The target is barrier-to-autointegration factor-like protein from *Mercenaria mercenaria*.

Target sequence: MPSKKVKKFASEPVGNKHVSEVGGIGEKFGKQLEEEDYEYAKDLLIEFMRLGETERRFKRFLGKLLPRANTKHIQDCYESVAGWCDNYPKEKYLLLYPKHESEE

Starting antibody, heavy and light variable domains: VH: EVQLLESGGGVVQPGGSLRLSCAASGFDFSKYTLNWVRQAPGRGLEWVSAIFGKSSLTYYADSVKGRFTISRDNSKNTLYLQMNSLRAEDTAVYYCAKNMRTSGKLASPYTMDYWGQGTLVTVSS VL: DIVMTQSPLSLPVTPGEPASISCRSSQSDDNSKILLFLDWYLQKPGQSPQLLIYLTKRRYSGVPDRFSGSGSGTDFTLKISRVEAEDVGVYYCMQFFDDQYTFGQGTRLEIK

Predicted structure:
């Protein structure tokens, strides 16, 4: 059963949400991620896309980055980013290629 | 202005050891993944190793695992490569490279946007 | 592990003419969607590599607009619309995948 935090994250635009708003990522893990320059939830979404939106690859990436995270933390984070990508296909590509109305 | 300056290259016998350094300036060093990339004479680029910012998380090419150790000292803005059990095929120019990672702004955190000038390592019997 | 295969390996070009360099990733695309994360680097004679293109088609700051990148599936292309003498060097494609950076073998562009 996905947590409320996972469902909330996957059902809302990501905007400039802090990485700790991702399911499975609390204050402690959020701080660890910030130290590696993953301050925003969008930073994890980009990593997920880079890894081909692949559960196994993303979970391996998370496990290396957050060695003290348990399987529930890792699963919730995966479900958050995968669910968001399923719900926001247009916004997904705008993270990689933002519109350039003015480049000044 | 971003600057990366490698040092510590030289001539060493097979089985020997050498430690490379990369002095960095012009950016918040602790925030960025750093790489070693090498190029044997007349050959192409080969990635060697990477290390994440403040964590000890490290990655190695299969060709150097168990022999090379990447490390960093964030208080000195310096990246290191300890090379042990050197072989003739390790002969190359070794480059230090910084990843283009800016949280919340850029989509390509593993792209290498600044490279040093390189330091030559020669392993010869 | 993936292999990045470049073609051609040697590319003599007349100044003012277009040039095209291909790069193919050996990765399986059965469960992968990473086809957009491809970089191009140039190493001019006697110099360190420099970034040209990232995310398949985004030009790095200061790179002239005669350089463009594209990709479809596992096939990627770097194009130079009008080659200039300063474009001489070796061009490398690169992907980061499964904790490994992999460079293509390089394409040497030279003026004939």
């Amino acid at each position: 059963m996905p947590s409320k935090k996972v469902k909330k994250f996957a059902s809302e635009p990501v905007g400039n949400k802090h990485v700790s708003e991702v399911g499975g990522i609390g204050e402690k893990f959020g701080k660890q991620l910030e130290e590696e320059d993953y301050e925003y939830a969008k930073d994890l979404l980009i990593e997920f896309m880079r890894l081909g939106e692949t559960e196994r690859r993303f979970k391996r990436f998370l496990g290396k980055l957050l060695p003290r995270a348990n399987t529930k933390h890792i699963q919730d984070c995966y479900e958050s980013v995968a669910g968001w990508c399923d719900n926001y296909p247009k916004e997904k590509y705008l993270l990689l290629y933002p519109k350039h109305e003015s480049e000044e | 202005e971003v600057q990366l300056l490698e040092s510590g290259g030289g001539v060493v016998q097979p089985g020997g050891s050498l430690r490379l350094s990369c002095a960095a300036s012009g950016f918040d060093f602790s925030k960025y993944t750093l790489n070693w990339v090498r190029q044997a004479p007349g050959r192409g680029l080969e990635w060697v190793s990477a290390i994440f910012g403040k964590s000890s998380l490290t990655y190695y090419a299969d060709s150097v695992k168990g022999r090379f150790t990447i490390s960093r000292d964030n208080s000195k803005n310096t990246l290191y490569l300890q090379m042990n059990s050197l072989r003739a095929e390790d002969t190359a120019v070794y480059y230090c490279a910084k990843n283009m990672r800016t949280s919340g702004k850029l989509a390509s955190p593993y792209t290498m946007d600044y490279w040093g000038q390189g330091t030559l390592v020669t392993v010869s019997s | 592990d993936i292999v990045m295969t470049q073609s051609p390996l040697s590319l003599p070009v007349t100044p003012g003419e277009p040039a095209s360099i291909s790069c193919r990733s050996s990765q399986s695309d059965d469960n992968s969607k990473i086809l957009l994360f491809l970089d191009w680097y140039l190493q001019k004679p006697g110099q360190s590599p420099q970034l040209l293109i990232y995310l398949t088609k985004r030009r790095y700051s200061g790179v002239p607009d005669r350089f463009s990148g594209s990709g479809s599936g596992t096939d990627f292309t770097l194009k130079i619309s009008r080659v200039e003498a300063e474009d001489v060097g070796v061009y490398y494609c690169m992907q980061f995948f499964d904790d490994q950076y992999t460079f293509g073998q390089g394409t040497r562009l030279e003026i004939k």

Every structure and outcome here is computed by a model that judges the interface, and none is measured in the laboratory. Residues are numbered sequentially along each chain.

## Variant 1: CDR-H2 and CDR-L2

What happens when heavy S55H puts a bulky ring in CDR-H2 while light R58F swaps a positive charge for an aromatic ring in CDR-L2?

Result: The modelled interface deteriorates sharply, so the parent sequence stays as it is. Light R58 hydrogen-bonds through its side chain to the backbone of target L96 and rests on target Y97. F58 keeps only the contact with Y97, probably because its side chain has no polar group to replace the lost bond. Heavy H55 makes only slight contact with target E36, while its neighbours F52 and K54 lose their packing on E36, L65 and E35. The two mutations come together, so the blame can't be divided.

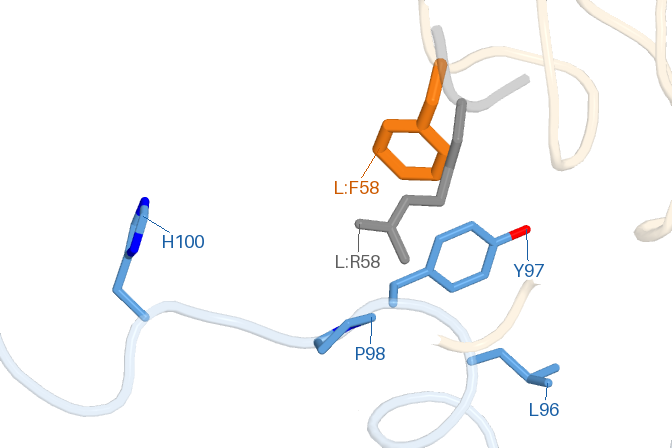
Light R58F beside target L96 and Y97, with the old side chain in gray, the new one in orange and the target's residues in blue. The close-ups each come from a single predicted structure, whose polar contacts are dashed; the description keeps to bonds found in a majority of the models.

## Variant 2: CDR-H3 and CDR-L2

Does light position 58 accept a different positive charge, R58K, when heavy L106I also reshapes a greasy side chain in CDR-H3?

Result: This time the modelled interface improves, and both mutations enter the parent sequence. Light K58 still lies against target Y97. It gives up the bond to the L96 backbone but forms a salt bridge with target E101, a natural pairing of opposite charges that may help. Heavy I106 loses a marginal contact with target I46, while heavy R101 gains a salt bridge with target D37. Which mutation matters more is not resolved.

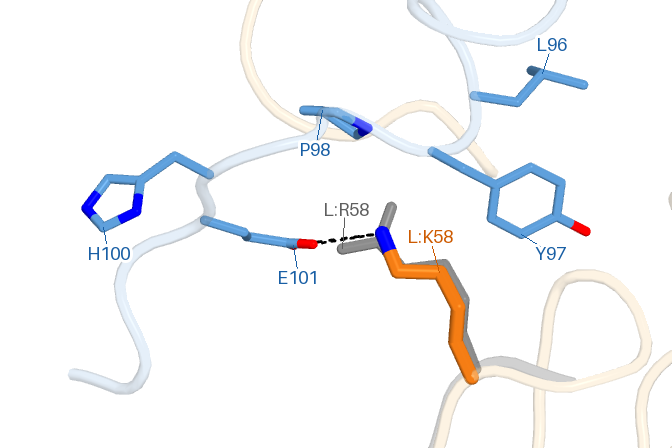
Light R58K near target Y97 and E101.

## Variant 3: CDR-H2, CDR-L1 and CDR-L2

Can smaller, more polar side chains do the work of larger ones? Heavy F52S/K54S trims CDR-H2, light F37T replaces an aromatic ring in CDR-L1, and light K58Y trades charge for a ring in CDR-L2.

Result: A sharp deterioration in the modelled interface follows, and none of the four is kept. Both new heavy serines hydrogen-bond to target E36, so CDR-H2 does not obviously fail. On the light chain, T37 bonds to target R50 but loses F37's packing on I46, R50 and L96. Y58 reaches the backbone of target P98 at the cost of the salt bridge with E101, and neighbouring L55 lets go of Y97. The light-chain losses may outweigh the new bonds, but the mutations are not separated.

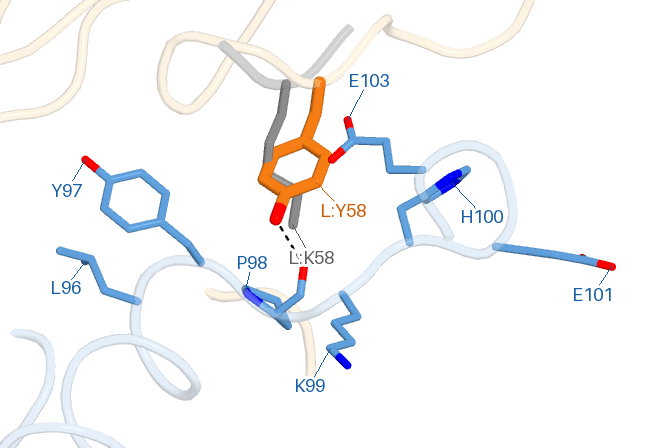
Light K58Y among target Y97, P98, E101 and E103.

## Variant 4: CDR-H2, CDR-L1 and CDR-L2

How much does the exact shape of a nonpolar side chain matter? Light L36I/F37L/L55F reshuffles three of them, and heavy L57Q makes a fourth polar.

Result: The modelled interface deteriorates, leaving the parent sequence unchanged. Heavy L57 packs on target K64 and L65, whereas Q57 only hydrogen-bonds to the K64 backbone. Light L37 retains R50 and L96 but loses I46, perhaps because leucine is smaller than phenylalanine. Light I36 loses its contacts with L96 and Y97. F55 keeps its backbone bond to Y97 and shifts its packing to L96. Heavy S103 also drops several bonds to the target's D37–D43 stretch, so no single cause stands out.

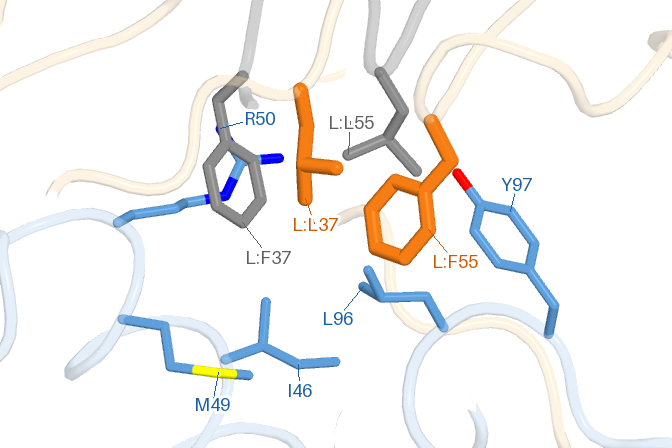
Light F37L and L55F near target I46, R50, L96 and Y97.

## Variant 5: all three heavy CDRs and CDR-L2

Would more nonpolar and aromatic surface help? Heavy K31L/S56Y adds it in CDR-H1 and CDR-H2, light L55F adds it in CDR-L2, and heavy A107G removes a methyl group from CDR-H3.

Result: Predicted quality falls a long way as the modelled interface deteriorates, and the parent sequence stands. Heavy L31 and Y56 touch nothing on the target, where K31 and S56 had at least slight contact with D37 and E36. Heavy G107 loses A107's packing on target L96, as expected when a side chain is removed. Light F55 packs on L96 and Y97 but without the backbone bond to Y97. These losses look modest beside the size of the drop, which the contacts don't fully explain.

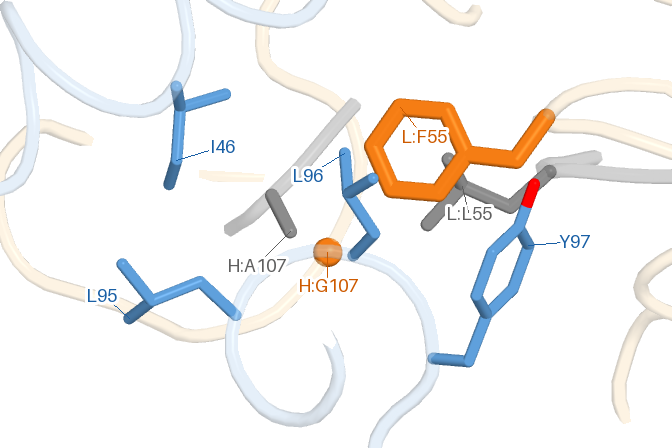
Light L55F and heavy A107G around target L96 and Y97.

## Variant 6: CDR-L2

Does CDR-L2 need its pair of neighbouring lysines, or will light K57S/K58Y do?

Result: It seems to need at least one of them, because the modelled interface deteriorates sharply and both lysines remain. K57 hydrogen-bonds to target Y93 and packs on Y97, while S57 reaches neither, probably because it is much shorter. Y58 cannot replace K58's salt bridge with target E101 and has only light contact around Y97 to H100. Light L55 also loses its hold on Y97. The pair is tested together, so the cost of each change stays unknown.

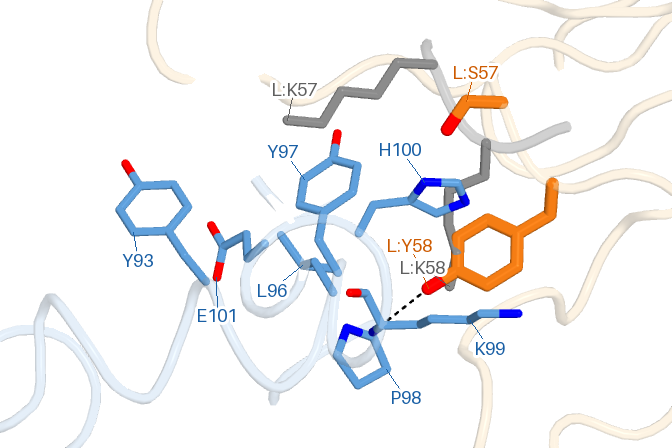
Light K57S and K58Y near target Y93, Y97 and E101.

## Variant 7: CDR-H2

What does heavy F52S do on its own, replacing a large aromatic ring with a small polar side chain?

Result: The modelled interface improves, and S52 joins the parent sequence. As the only mutation, it earns the credit. F52 has only slight contact with target E36 and Y38, while S52 hydrogen-bonds to E36. A polar side chain plausibly suits this acidic residue better than a greasy ring. The surroundings respond too: heavy K54 packs on E36, the backbone of S56 bonds to E36, and heavy K31 forms a salt bridge with target D37. One backbone bond from light F96 to R50 is lost.

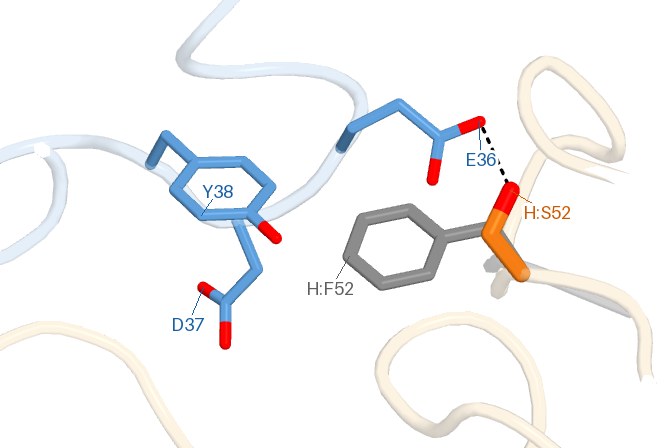
Heavy F52S facing target E36 and Y38.

## Variant 8: CDR-H3 and three light-chain loops

Can the interface absorb a long charged side chain at heavy G104R, together with light F37Y/K58Y/D99E?

Result: It cannot, according to the model: the interface deteriorates sharply and the binder settles in a different pose. Heavy R104 packs on target N16 and Y40, and its backbone bond moves from D43 to K42. Heavy K31 loses its salt bridge with D37. Light Y37 keeps most of F37's contacts, and E99 keeps D99's salt bridge with K64, so neither shows an obvious local failure. The bulk of arginine in place of glycine may contribute to the shift, but four simultaneous mutations leave that open.

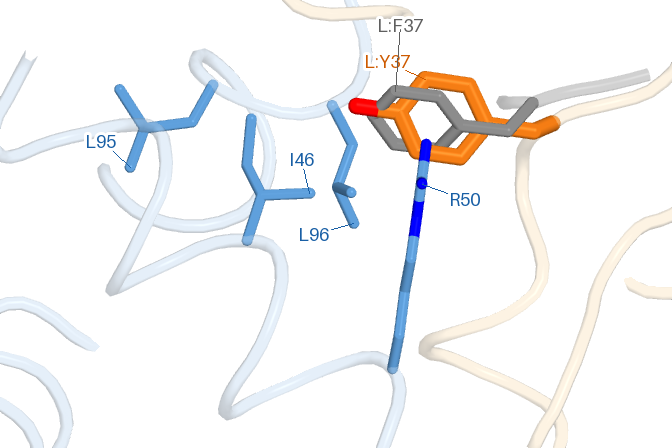
Light F37Y near target I46, R50 and L96, with the old binder laid onto the new pose.

## Variant 9: CDR-H2, CDR-L1 and CDR-L3

What if two light-chain acids each grow slightly longer, D30E/D99E, while light I34A shrinks and heavy T58I becomes nonpolar?

Result: All four are carried forward, since the modelled interface improves. Light D99 has a salt bridge with target K64; E99 holds K64 and R60 together, and its extra length may help it do so. A34 packs on target R50, where I34 had no lasting contact. Heavy I58 only grazes K64, and light E30, like D30, makes no contact. The gain belongs to the set, though E99 shows the clearest new interaction.

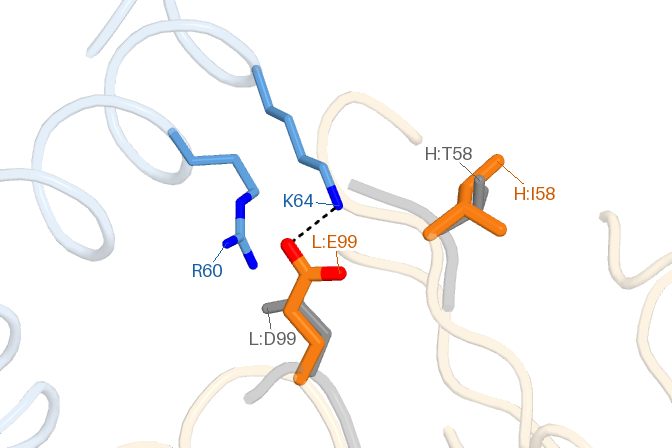
Light D99E and heavy T58I near target R60 and K64.

## Variant 10: CDR-H3, CDR-L1 and CDR-L2

Is the tyrosine in CDR-H3 essential? Heavy Y110T removes it, alongside heavy I106L and light D29S/L55I.

Result: The modelled interface holds steady, which is not enough to replace the parent sequence. Y110 hydrogen-bonds to target E47 and packs on E47 and R50, but T110 keeps only the packing on R50. Light I55 preserves both of L55's interactions with Y97, consistent with its similar size and nonpolar character. Heavy L106 gains slight contacts, and light S29, like D29, touches nothing. The contacts don't show what offsets the loss at position 110.

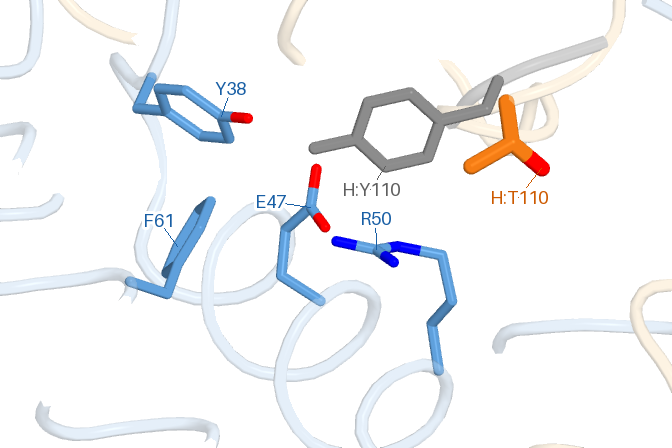
Heavy Y110T near target E47 and R50.

## Variant 11: CDR-L1 and CDR-L3

Will the light chain tolerate N31G/A34P/L36Y in CDR-L1 with F97Y in CDR-L3?

Result: Little changes overall; the modelled interface stays level and the parent sequence is retained. Y97 still packs on target R57 and adds a hydrogen bond, made possible by tyrosine's hydroxyl group. Y36 packs more fully on Y93, L96 and Y97 than L36 does. Against this, P34 loses contact with R50, and G31 has a weaker touch on G52. Gains and losses may cancel.

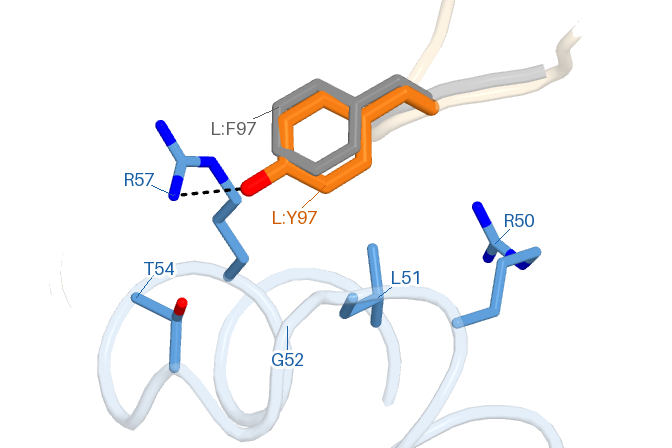
Light F97Y beside target R57 and R50.

## Variant 12: CDR-H2, CDR-H3 and two light-chain loops

Could a new positive charge exploit the target's acidic patch? Heavy G53R tries it, accompanied by heavy K105N and light F37T/F97H.

Result: Despite the added charge, the modelled interface deteriorates, and the parent sequence remains. Heavy R53 does find partners: a salt bridge with target D37 and side-chain bonds to the backbone of E34 and E35. But G53's backbone bond to E36 and K54's bond to the E35 backbone disappear. Light T37 loses I46 and L96 while bonding to R50, and H97 has only a faint contact with R57. The light-chain losses may outweigh R53's gains, but this set cannot prove it.

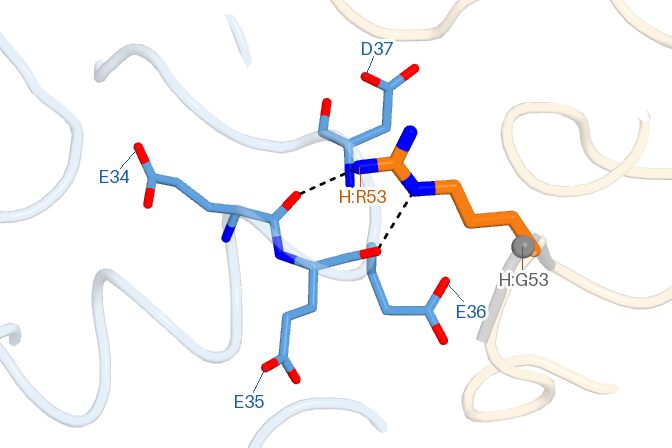
Heavy G53R among target E34, E35, E36 and D37.

## Variant 13: CDR-H2, CDR-H3 and two light-chain loops

Do branched nonpolar side chains suit the interface? Heavy S52I/I106V and light A34V/F96I put them in four places.

Result: The modelled interface deteriorates, and all four are dropped. Heavy I52 cannot form S52's hydrogen bond to target E36, since its side chain is nonpolar. Nearby, G53 and K54 also lose their bonds to E36 and E35. Light V34 and I96 each have a looser contact with R50 than A34 and F96. Losses occur on both chains, so none is singled out.

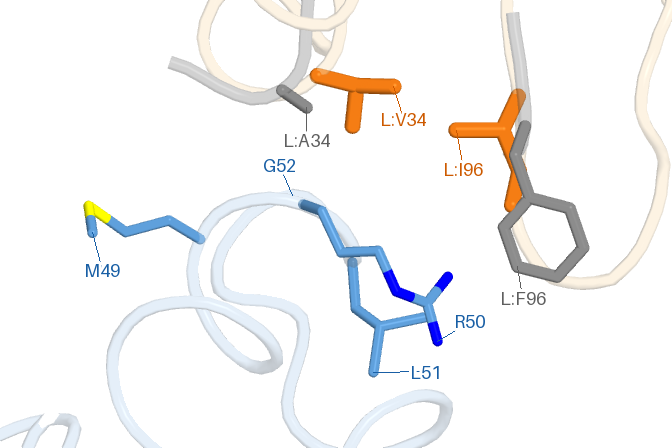
Light A34V and F96I near target R50.

## Variant 14: CDR-H3, CDR-L1 and CDR-L2

What follows from removing three positive charges, heavy R101A and light K33S/K58S, and adding one at light F37R?

Result: The modelled interface deteriorates sharply and the pose shifts, so the parent sequence is kept. Heavy R101 bonds to the D37 backbone, packs on Y38 and forms a salt bridge with target D43; A101 does none of this. Light S58 and S33 lose their predecessors' contacts with L96, Y97 and Y93. R37 barely meets R50, perhaps because both carry positive charge. The damage is broad and its shares are unknown.

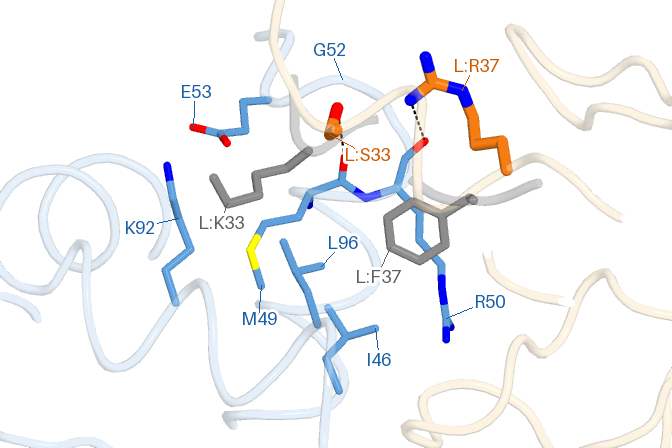
Light F37R and K33S near target I46, R50, K92 and L96.

## Variant 15: CDR-H2 and CDR-L3

How much depends on the acid at light position 99? E99S removes it, while heavy Y59K replaces a ring with a positive charge.

Result: The modelled interface deteriorates, and neither mutation is adopted. Light S99 makes no contact, losing both salt bridges, with target R60 and K64, because serine carries no charge. Heavy K59 gives up Y59's slight contact with F61 and K64. The lost acid is the more visible change, though the two are not tested apart.

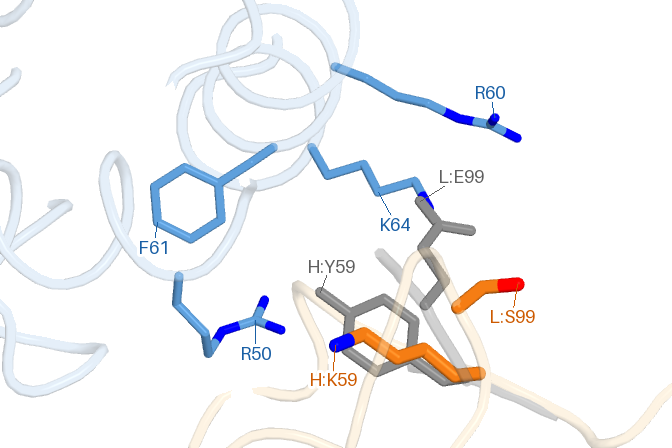
Light E99S and heavy Y59K near target R60, F61 and K64.

## Variant 16: CDR-L1

Can light F37K, alone, turn an aromatic anchor into a charged one?

Result: Even as a single mutation it makes the modelled interface deteriorate, so F37 stays. K37 hydrogen-bonds to the L96 backbone and packs on L96 and Y97, but loses F37's packing on target I46 and R50. A positive side chain is probably a poor replacement for a nonpolar ring next to I46 and the positively charged R50. Light E30 gains a salt bridge with R57, evidently without making up the difference.

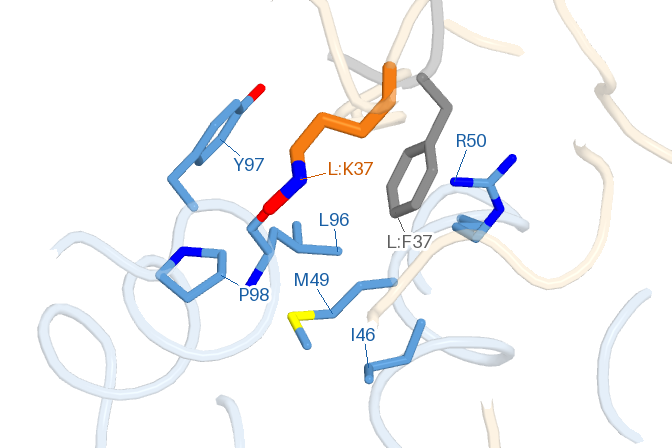
Light F37K near target I46, R50, L96 and Y97.

## The best design

The best design is the parent sequence established by variant 9. It carries heavy F52S/T58I/L106I and light D30E/I34A/R58K/D99E, and its modelled interface is far better than the starting antibody's.

Final antibody, heavy and light variable domains: VH: EVQLLESGGGVVQPGGSLRLSCAASGFDFSKYTLNWVRQAPGRGLEWVSAISGKSSLIYYADSVKGRFTISRDNSKNTLYLQMNSLRAEDTAVYYCAKNMRTSGKIASPYTMDYWGQGTLVTVSS VL: DIVMTQSPLSLPVTPGEPASISCRSSQSDENSKALLFLDWYLQKPGQSPQLLIYLTKKRYSGVPDRFSGSGSGTDFTLKISRVEAEDVGVYYCMQFFDEQYTFGQGTRLEIK

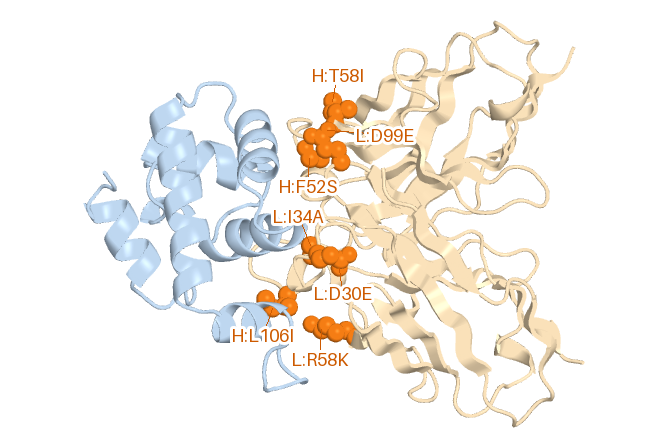
The whole final complex, with the target in pale blue, the binder in pale orange and side chains that differ from the start as orange spheres.

## What this target wants from a binder

The predictions favor a binder that matches three kinds of surface. Against the acidic stretch from target E35 to D43, they favor a small polar side chain at heavy 52: serine wins alone, while isoleucine appears in a losing set. Heavy R101 supplies a well-placed positive charge, and its loss accompanies a sharp decline. More charge is not automatically better, as the G53R set shows.

At the centre, near target I46, R50 and L96, light position 37 favors phenylalanine. Lysine is worse on its own, and sets containing threonine, leucine, tyrosine or arginine all do worse too. Around target Y97, light position 58 favors lysine; every set with phenylalanine, tyrosine or serine there falls sharply, always with other mutations present. Light K57 also looks worth keeping, and light 55 appears to accept leucine or isoleucine more readily than phenylalanine.

Against the basic pair R60 and K64, light position 99 favors an acid, with glutamate reaching both residues in the best design. Some positions look more forgiving: heavy Y110 and light F97 can change within sets that hold level. The main things to avoid are greasy side chains facing E36, positive charge at light 37, and loss of the charges at light 58 and 99.